# Shaping a minibinder for Rrp4

Rrp4 from Thermofilum pendens is an RNA-binding subunit of the archaeal exosome. The site in question mixes exposed hydrophobic side chains with polar and charged groups, largely on strands and loops.

Target sequence: MRGGAVTIHVKDRQIVAPGEFVGEQGRFRVEGQVFRVGRKYYSKVLGVVTVDEENRVVKVIPLKGKYFPVEGHIVVGKVVDIGFTSWEVDINSPYVAVLPVSEVTSRPVTISRNELSRILDVGDLILAKIVSFDLSKDPVLTIKESRLGKIPRGTLVEIPPQKVPRVIGRRGSMVSMIEDLLGVKLIVGQNGRIVVVGDDPQRVEIAVLAVRKIEAEAHTTGLTDRIKQFIEERLRS

The starting minibinder, 63 residues long: MSLGYKIFKIIMEALKEEFKKEYKDEEDWDNSLSFSDVMQSPDYQERFEKMLEKLKKEGKLPE

The predicted pose of the binder on its target:
């Protein structure tokens, strides 16, 4: 007997959002990435729950590498399903986003599933903005702004979302340097997805390696000069 | 919006302001710091707990 429903409010392997209620102080100990207000525990992080019924422990563990949606963020999404009036878009998050037809075109909404697939099909990458999100409903995307929309065929590189600012650099200096030296385009999502677009496979590969080097050395000083030197050395080979 | 999420958001906004002072040379994106950036910092647990206690003491947290 599990001791009553009021002592466990989450299930084993359940994904929890930051601030989500996990449980009350009681028969189960609540551990990990949680904070307490009074007798109630809430998650500190986007996390996954483990429930050890034998030892009566509920633990919240960070869901590393996954993006927690924030309104106003520009993200790289992948279309995973097509409805009658919307697309479902994976944004590197446990929350699948919705792209309504009204956020793609201003034309009347008589578009069929076949017509939607001609605009964006399953597997397509998009650069999109999150226009709304709260814990009660899916993130809503738009591509109706300039610079947003379908991403050309390119190489997808995924890094932890918290390292994206180092790839961009101050005033875009890092990303601009990589683009200028290699003649590629970097389409950067705040969700940790970066698409490298370029005509020369060797230069695309160098760009991917540069992004990986930034990821590995994000905590260090002098990074911009080291990345520049790295790219220049690879170009001589 | 649950009480937990309201408190989380208040703490996150305060921590983002602290991080802006520390990340000045890397603030080139319109939303240069996300909640994910704050949550993934190596001292997140300590910063969160200190901020929670600070704001509770100042009466700035909802009940």
């Amino acid at each position: 007997m599990r001791g009553g429903a009021v002592t466990i409010h989450v299930k084993d392997r359940q994904i929890v959002a930051p601030g989500e209620f996990v449980g009350e102080q009681g028969r189960f100990r609540v551990e990990g990435q949680v904070f307490r207000v009074g007798r109630k525990y809430y998650s500190k992080v986007l996390g996954v729950v483990t429930v050890d019924e034998e030892n009566r422990v509920v633990k919240v563990i960070p869901l590393k590498g996954k993006y927690f949606p924030v309104e106003g963020h520009i993200v790289v999404g992948k279309v995973v399903d097509i409805g009658f009036t919307s697309w479902e878009v994976d944004i590197n998050s446990p929350y699948v986003a919705v792209l309504p037809v009204s956020e793609v075109t201003s034309r009347p909404v008589t578009i069929s599933r076949n017509e939607l697939s001609r605009i964006l099909d399953v597997g397509d990458l998009i650069l999109a903005k999150i226009v709304s999100f709260d814990l009660s409903k899916d993130p809503v995307l738009t591509i109706k702004e300039s610079r947003l929309g379908k991403i050309p065929r390119g190489t997808l590189v995924e890094i932890p979302p918290q390292k994206v600012p180092r790839v961009i650099g101050r005033r875009g200096s890092m990303v601009s340097m990589i683009e200028d030296l290699l003649g590629v385009k970097l389409i950067v999502g705040q969700n940790g997805r970066i698409v490298v677009v370029g005509d020369d496979p060797q230069r695309v590969e160098i760009a991917v390696l540069a992004v990986r080097k930034i990821e590995a050395e994000a905590h260090t000083t002098g990074l911009t000069d080291r990345i520049k030197q790295f790219i220049e050395e690879r170009l001589r080979s | 919006m649950s009480l937990g999420y309201k408190i989380f958001k208040i703490i996150m906004e305060a921590l983002k302001e602290e991080f802006k002072k520390e990340y000045k040379d890397e603030e080139d994106w319109d939303n240069s710091l996300s909640f994910s950036d704050v949550m993934q910092s190596p001292d997140y647990q300590e910063r969160f707990e200190k901020m929670l206690e600070k704001l509770k003491k100042e009466g700035k947290l909802p009940e």

All structures here are computed, and every effect on binding is a judgment drawn from the predicted interface, with nothing measured.

At the start, binder Ile7, Phe48 and Leu52 gather around target Phe35, while binder Phe8 and Met39 cover target Pro18. Binder Tyr44 and Glu49 engage target Lys44.

## The central loop and neighbouring helices

Round 1 combines Glu26→Gln, Asn31→Tyr and Gln45→Trp, and comes out behind the starting design in the prediction. Binder Trp45 preserves the hydrogen bond to target Gln33 and reaches target Pro62. Binder Tyr31 meets target Pro165, where asparagine had no steady partner, and position 26 stays peripheral. These added contacts do not explain the setback, and the starting design stays.

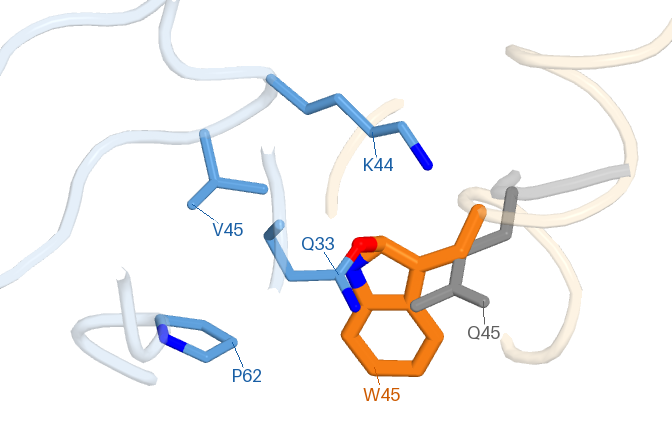
Gln45→Trp near target Gln33, Lys44 and Pro62, with the old side chain gray, the new one orange and target residues blue. Each close-up shows one of several predicted models, with close polar atoms joined by dashes; the description keeps to bonds found in a majority of the models.

Round 2 brings Trp29→Ile, Ser36→Asn and Asp37→Thr, and predicted affinity increases greatly. Binder Ile29 rests against target Pro165 and Arg166, whereas tryptophan made no lasting contact. Binder Ser36 only grazed the surface, but Asn36 nestles against target Tyr67, Phe68 and Pro161 and hydrogen-bonds to the Phe68 backbone. Binder position 37 remains marginal, and the binder's backbone gains hydrogen bonds to target Pro165 and Arg170. Asparagine's longer reach plausibly helps, though no mutation can be credited alone. All three enter the best design so far.

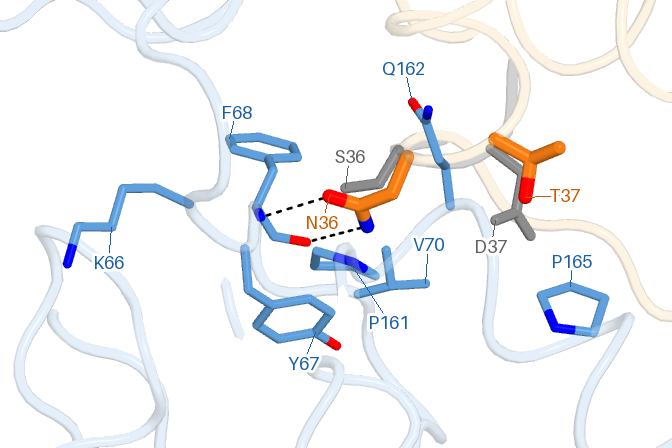
Ser36→Asn and Asp37→Thr beside target Tyr67, Phe68, Pro161 and Gln162.

In round 3, binder Phe35→Pro is predicted to be slightly advantageous and is kept. The phenylalanine had no steady partner, while proline sits against target Val70. Its compact ring may suit that small hydrophobic surface, and its rigidity may help set the start of the binder's third helix.

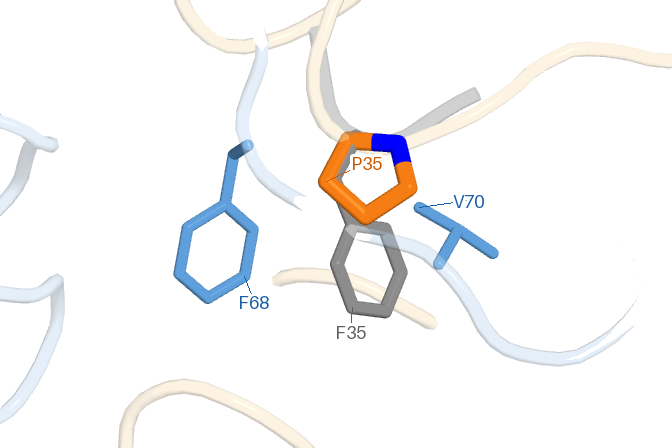
Binder Phe35→Pro next to target Phe68 and Val70.

## The fourth helix and the target's strands

Round 4 pairs Gln45→Ser with Leu52→Phe and comes out slightly ahead in the prediction. Binder position 45 trades its hydrogen bond to target Gln33 for one to target Lys44. Binder Phe52 spans target Phe35 and Val37, where leucine reached only the former. Broader hydrophobic cover is a plausible benefit, but the two effects are not separated. Both mutations carry forward.

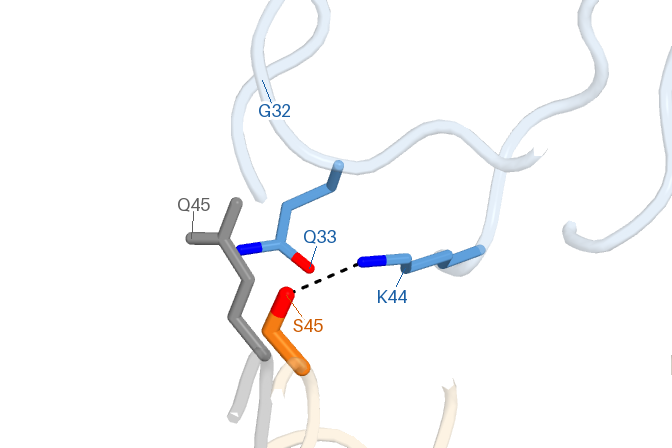
Gln45→Ser with target Gly32, Gln33 and Lys44.

Round 5, Glu49→Asp, leaves predicted affinity about the same. The shorter acid still forms a salt bridge with target Lys44 but no longer lies against it, and binder Phe52 slips off target Phe35. Charge may matter more than length here. Like any mutation that merely ties the best design so far, it is not adopted.

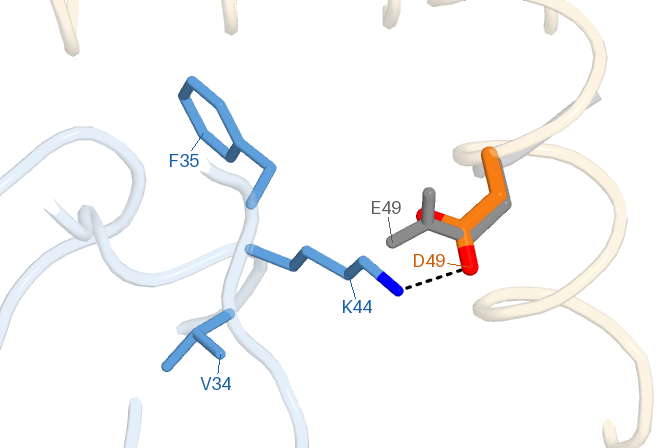
Glu49→Asp near target Val34, Phe35 and Lys44.

Leu3→Lys and Ser45→Pro, in round 6, are predicted to be tolerated. Binder position 3 only skims target Val37 and Tyr42 with either side chain. Binder Pro45 gives up the hydrogen bond to target Lys44 and leans on target Gln33, suggesting that serine's bond is dispensable.

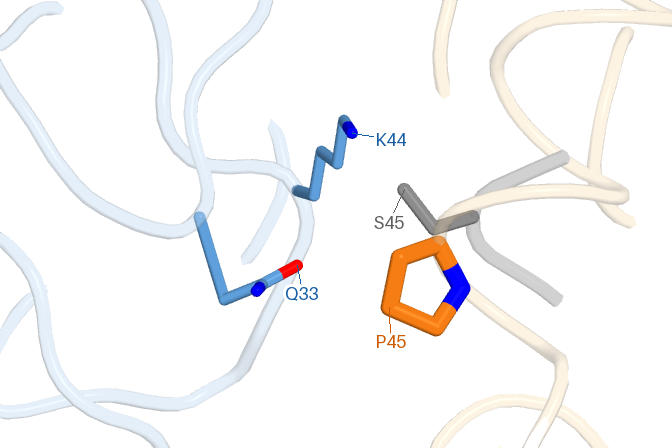
Ser45→Pro beside target Gln33 and Lys44.

## Around target Pro165 and Phe68

Round 7 introduces Asn31→Gln, Ser45→Asp and Glu49→Asp, and the prediction is level. In the best design so far, binder Asn31 touches target Pro165 and hydrogen-bonds to target Gln190. Glutamine retains these contacts and adds target Val164 and the Gln190 backbone, while both aspartates pair with target Lys44. Elsewhere, binder Lys24 approaches the like-charged target Arg166, which might offset any gain.

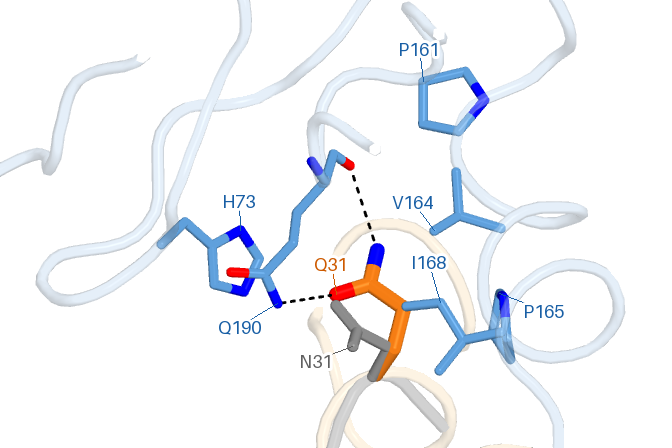
Asn31→Gln among target Val164, Pro165 and Gln190.

With Asn31→Met and Phe52→Glu in round 8, predicted affinity hardly moves. Binder position 31 leaves target Pro165 and Gln190 for Arg170, and binder Glu52 largely loses the ring's contact with target Phe35 and Val37. The binder's loop also gains backbone hydrogen bonds to target Arg170 while losing one to Arg166. That could compensate, or the aromatic ring may simply contribute little.

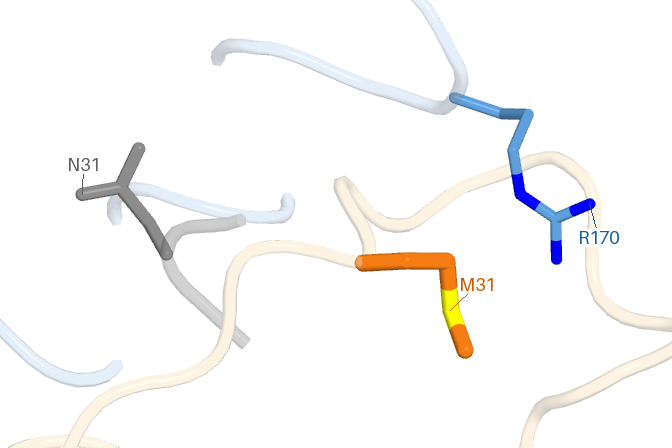
Asn31→Met near target Arg170, with the old binder laid onto the new pose.

Round 9 tests Leu33→Ile, which is predicted to be neutral. Neither side chain makes lasting contact with the target, so a swap between similar hydrophobic residues probably has little to act on. The binder's loop again shifts its contacts around target Arg166 and Arg170.

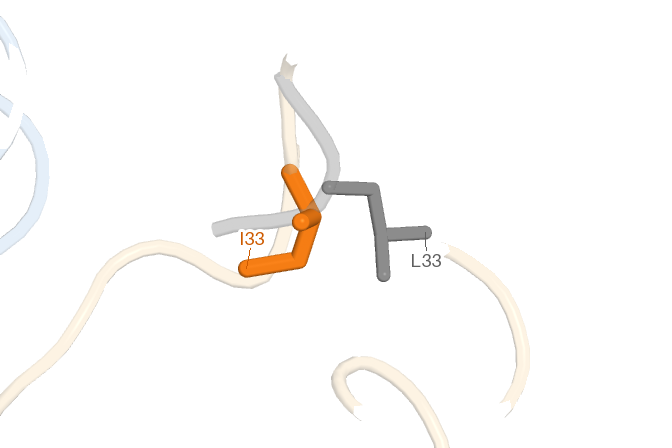
Leu33→Ile, with no target residue close enough to be drawn.

In round 10, Pro35→Lys is predicted to be damaging and is dropped. Binder Lys35 lies against target Phe68 in place of proline's contact with target Val70. A flexible, charged side chain may be a poor match for this hydrophobic patch.

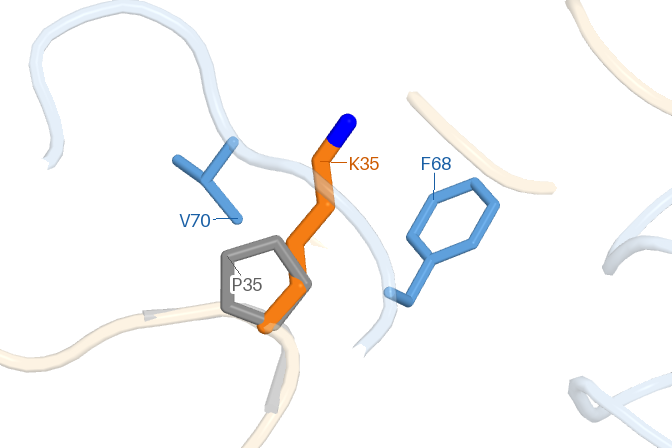
Pro35→Lys beside target Phe68 and Val70.

Round 11 couples Ser32→Asn with Pro35→Phe, and predicted affinity holds steady. Binder position 32 goes from brushing target Pro165 to brushing target Gln190. The restored phenylalanine, like the lysine, contacts target Phe68 instead of Val70. Losing Val70 therefore seems insufficient to explain round 10, leaving charge as a likelier cause, and proline's edge over phenylalanine looks small.

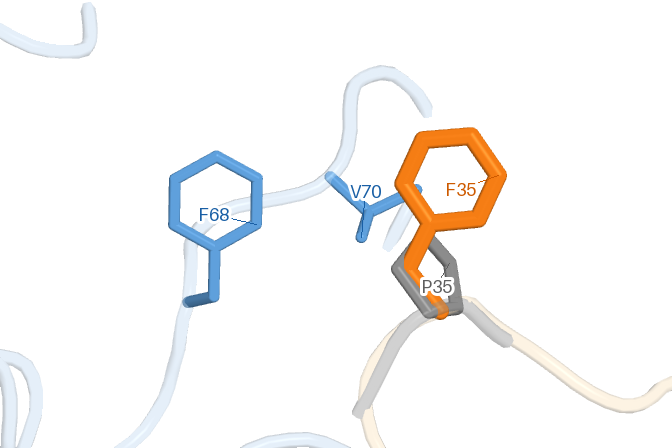
Pro35→Phe beside target Phe68 and Val70.

Glu26→Ile, Asn31→Pro and Ser32→Asn make up round 12, which comes out even in the prediction. Binder position 26 loses its salt bridge to target Arg166, binder position 31 loses its hydrogen bond to target Gln190, and binder Asn32 finds no steady partner. New hydrogen bonds from the binder's backbone to target Arg170 may make up the difference, as though the loop has several comparable ways to settle.

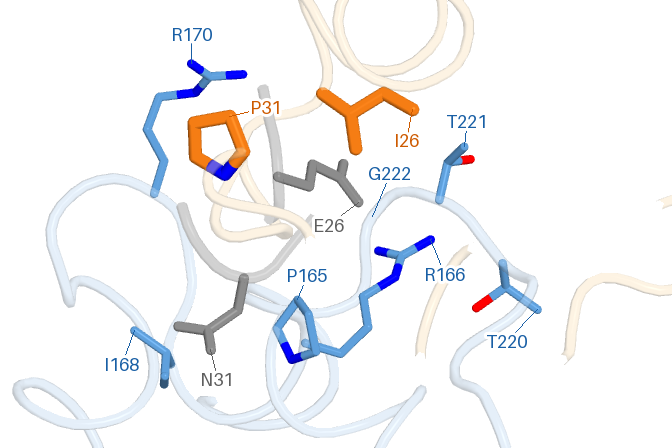
Glu26→Ile and Asn31→Pro near target Pro165, Arg166 and Arg170.

## The middle helices, from target Gln162 to Gln190

Round 13 makes the single mutation Gln40→Leu, and predicted affinity decreases, so glutamine stays. Binder Leu40 still touches target Gln162 and adds target Pro62. The contacts alone do not explain the decline, though a purely hydrophobic side chain may sit poorly beside the target's polar amide.

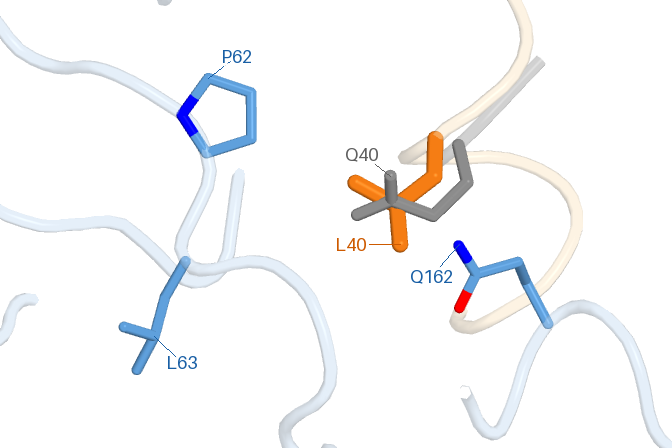
Gln40→Leu with target Pro62, Leu63 and Gln162.

Ser32→Gln, in round 14, makes no clear difference to predicted affinity. Where serine scarcely reached target Pro165, binder Gln32 fits against target Pro165, Ile168 and Gln190 and hydrogen-bonds to the last. Binder Glu26 meanwhile loses contacts with target Arg166, so one set of interactions may simply replace another.

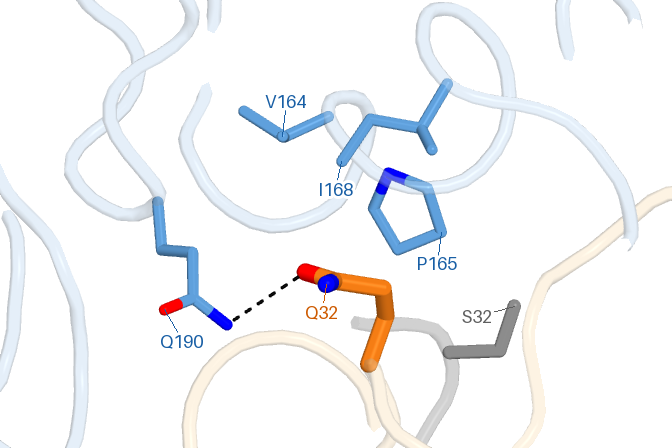
Ser32→Gln near target Pro165, Ile168 and Gln190, with the old binder laid onto the new pose.

Round 15 joins Asn31→Pro to Gln40→Glu, a pair predicted to be tolerated. Binder Pro31 again lets go of target Pro165 and Gln190, while binder Glu40 maintains contact with target Gln162. Glutamate is polar and shaped much like glutamine, which supports the idea that leucine's hydrophobicity was the problem.

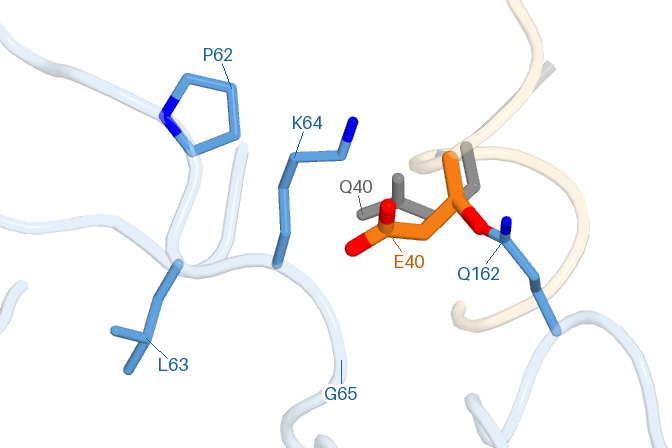
Gln40→Glu near target Pro62, Lys64 and Gln162.

In round 16, Asn31→Gly and Met39→Val leave the prediction essentially unchanged. Glycine has no side chain to bond with target Gln190. Binder Met39 bridged target Pro18, Val45 and Phe68, whereas the shorter valine reaches only Val45. New hydrogen bonds from binder Glu26 to the backbone of target Gly222 and Leu223 may cushion these losses.

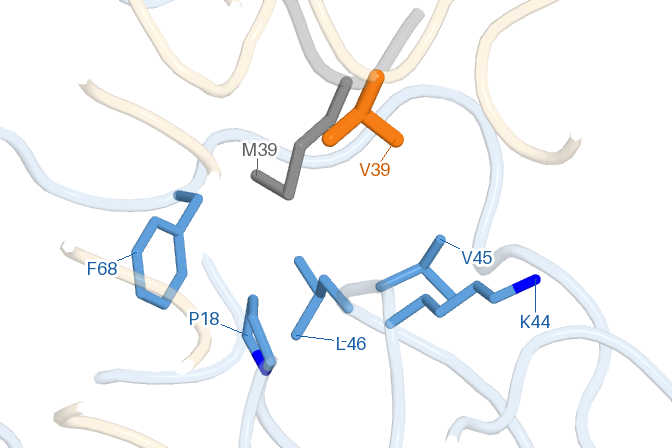
Met39→Val among target Pro18, Val45 and Phe68.

Round 17 combines Asp28→Tyr, Asn31→Ser and Phe52→Gln, falls behind in the prediction and is discarded. Binder Asp28 lay against target Pro165 and Ile168, with a backbone hydrogen bond to Pro165, and tyrosine retains none of this. Binder Ser31 bonds to the backbone of target Pro165 in place of Gln190. Binder Gln52 stays on target Phe35, leaves Val37 and bonds to the target's Arg36 backbone. Since positions 31 and 52 accepted other drastic changes, position 28 is the leading suspect, although it is never tested alone.

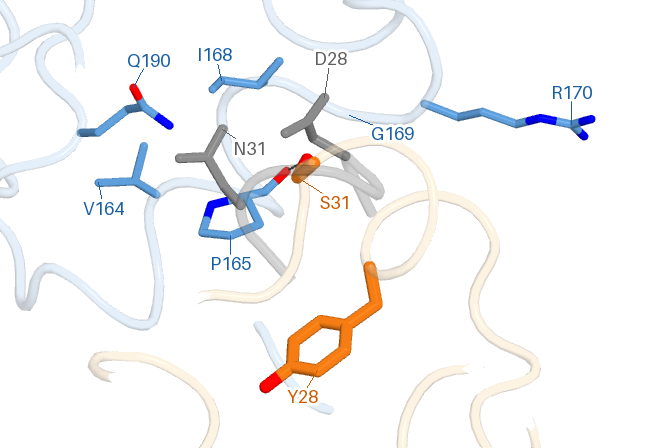
Asn31→Ser and Asp28→Tyr near target Pro165, Ile168 and Gln190.

## The whole interface

The best design overall comes from round 4 and carries Trp29→Ile, Phe35→Pro, Ser36→Asn, Asp37→Thr, Gln45→Ser and Leu52→Phe. It comes out far ahead of the start in the prediction, with a confidently modelled interface.

Final sequence: MSLGYKIFKIIMEALKEEFKKEYKDEEDIDNSLSPNTVMQSPDYSERFEKMFEKLKKEGKLPE

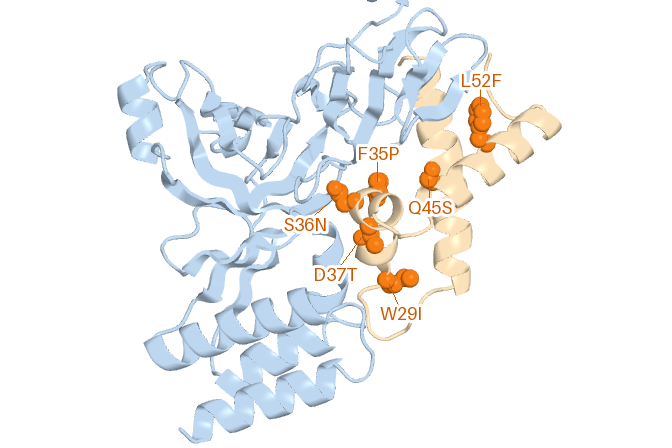
The final complex, with the target pale blue, the binder pale orange and side chains that differ from the start as orange spheres.

The predictions favor a binder that covers the target's hydrophobic strand and loop surfaces and also reaches the region around target Pro165. Hydrophobic side chains at binder positions 7, 48 and 52 cover target Phe35, and those at 8 and 39 cover target Pro18. Binder Tyr5 holds target Gly19 through its backbone, while binder Tyr44 and an acid at 49 engage target Lys44. Several of these positions are never varied, so their roles rest on modelled contacts alone.

The largest predicted gain comes with binder Ile29, Asn36 and Thr37 together. Of these, only Asn36 holds steady contacts in the final model, which points to an amide able to reach the backbone of target Phe68. The predictions also favor proline or, nearly as much, phenylalanine at binder position 35, glutamine or glutamate at 40 and, tentatively, aspartate at 28, within an acidic loop facing target Arg166 and Arg170.

They disfavor lysine at binder position 35 and leucine at 40. Bulky aromatics at 28, 31 and 45 deserve caution, since they appear only in combinations predicted to be damaging. Otherwise, binder positions 31, 32 and 45 accept varied side chains, and adding contacts there does not reliably raise predicted affinity.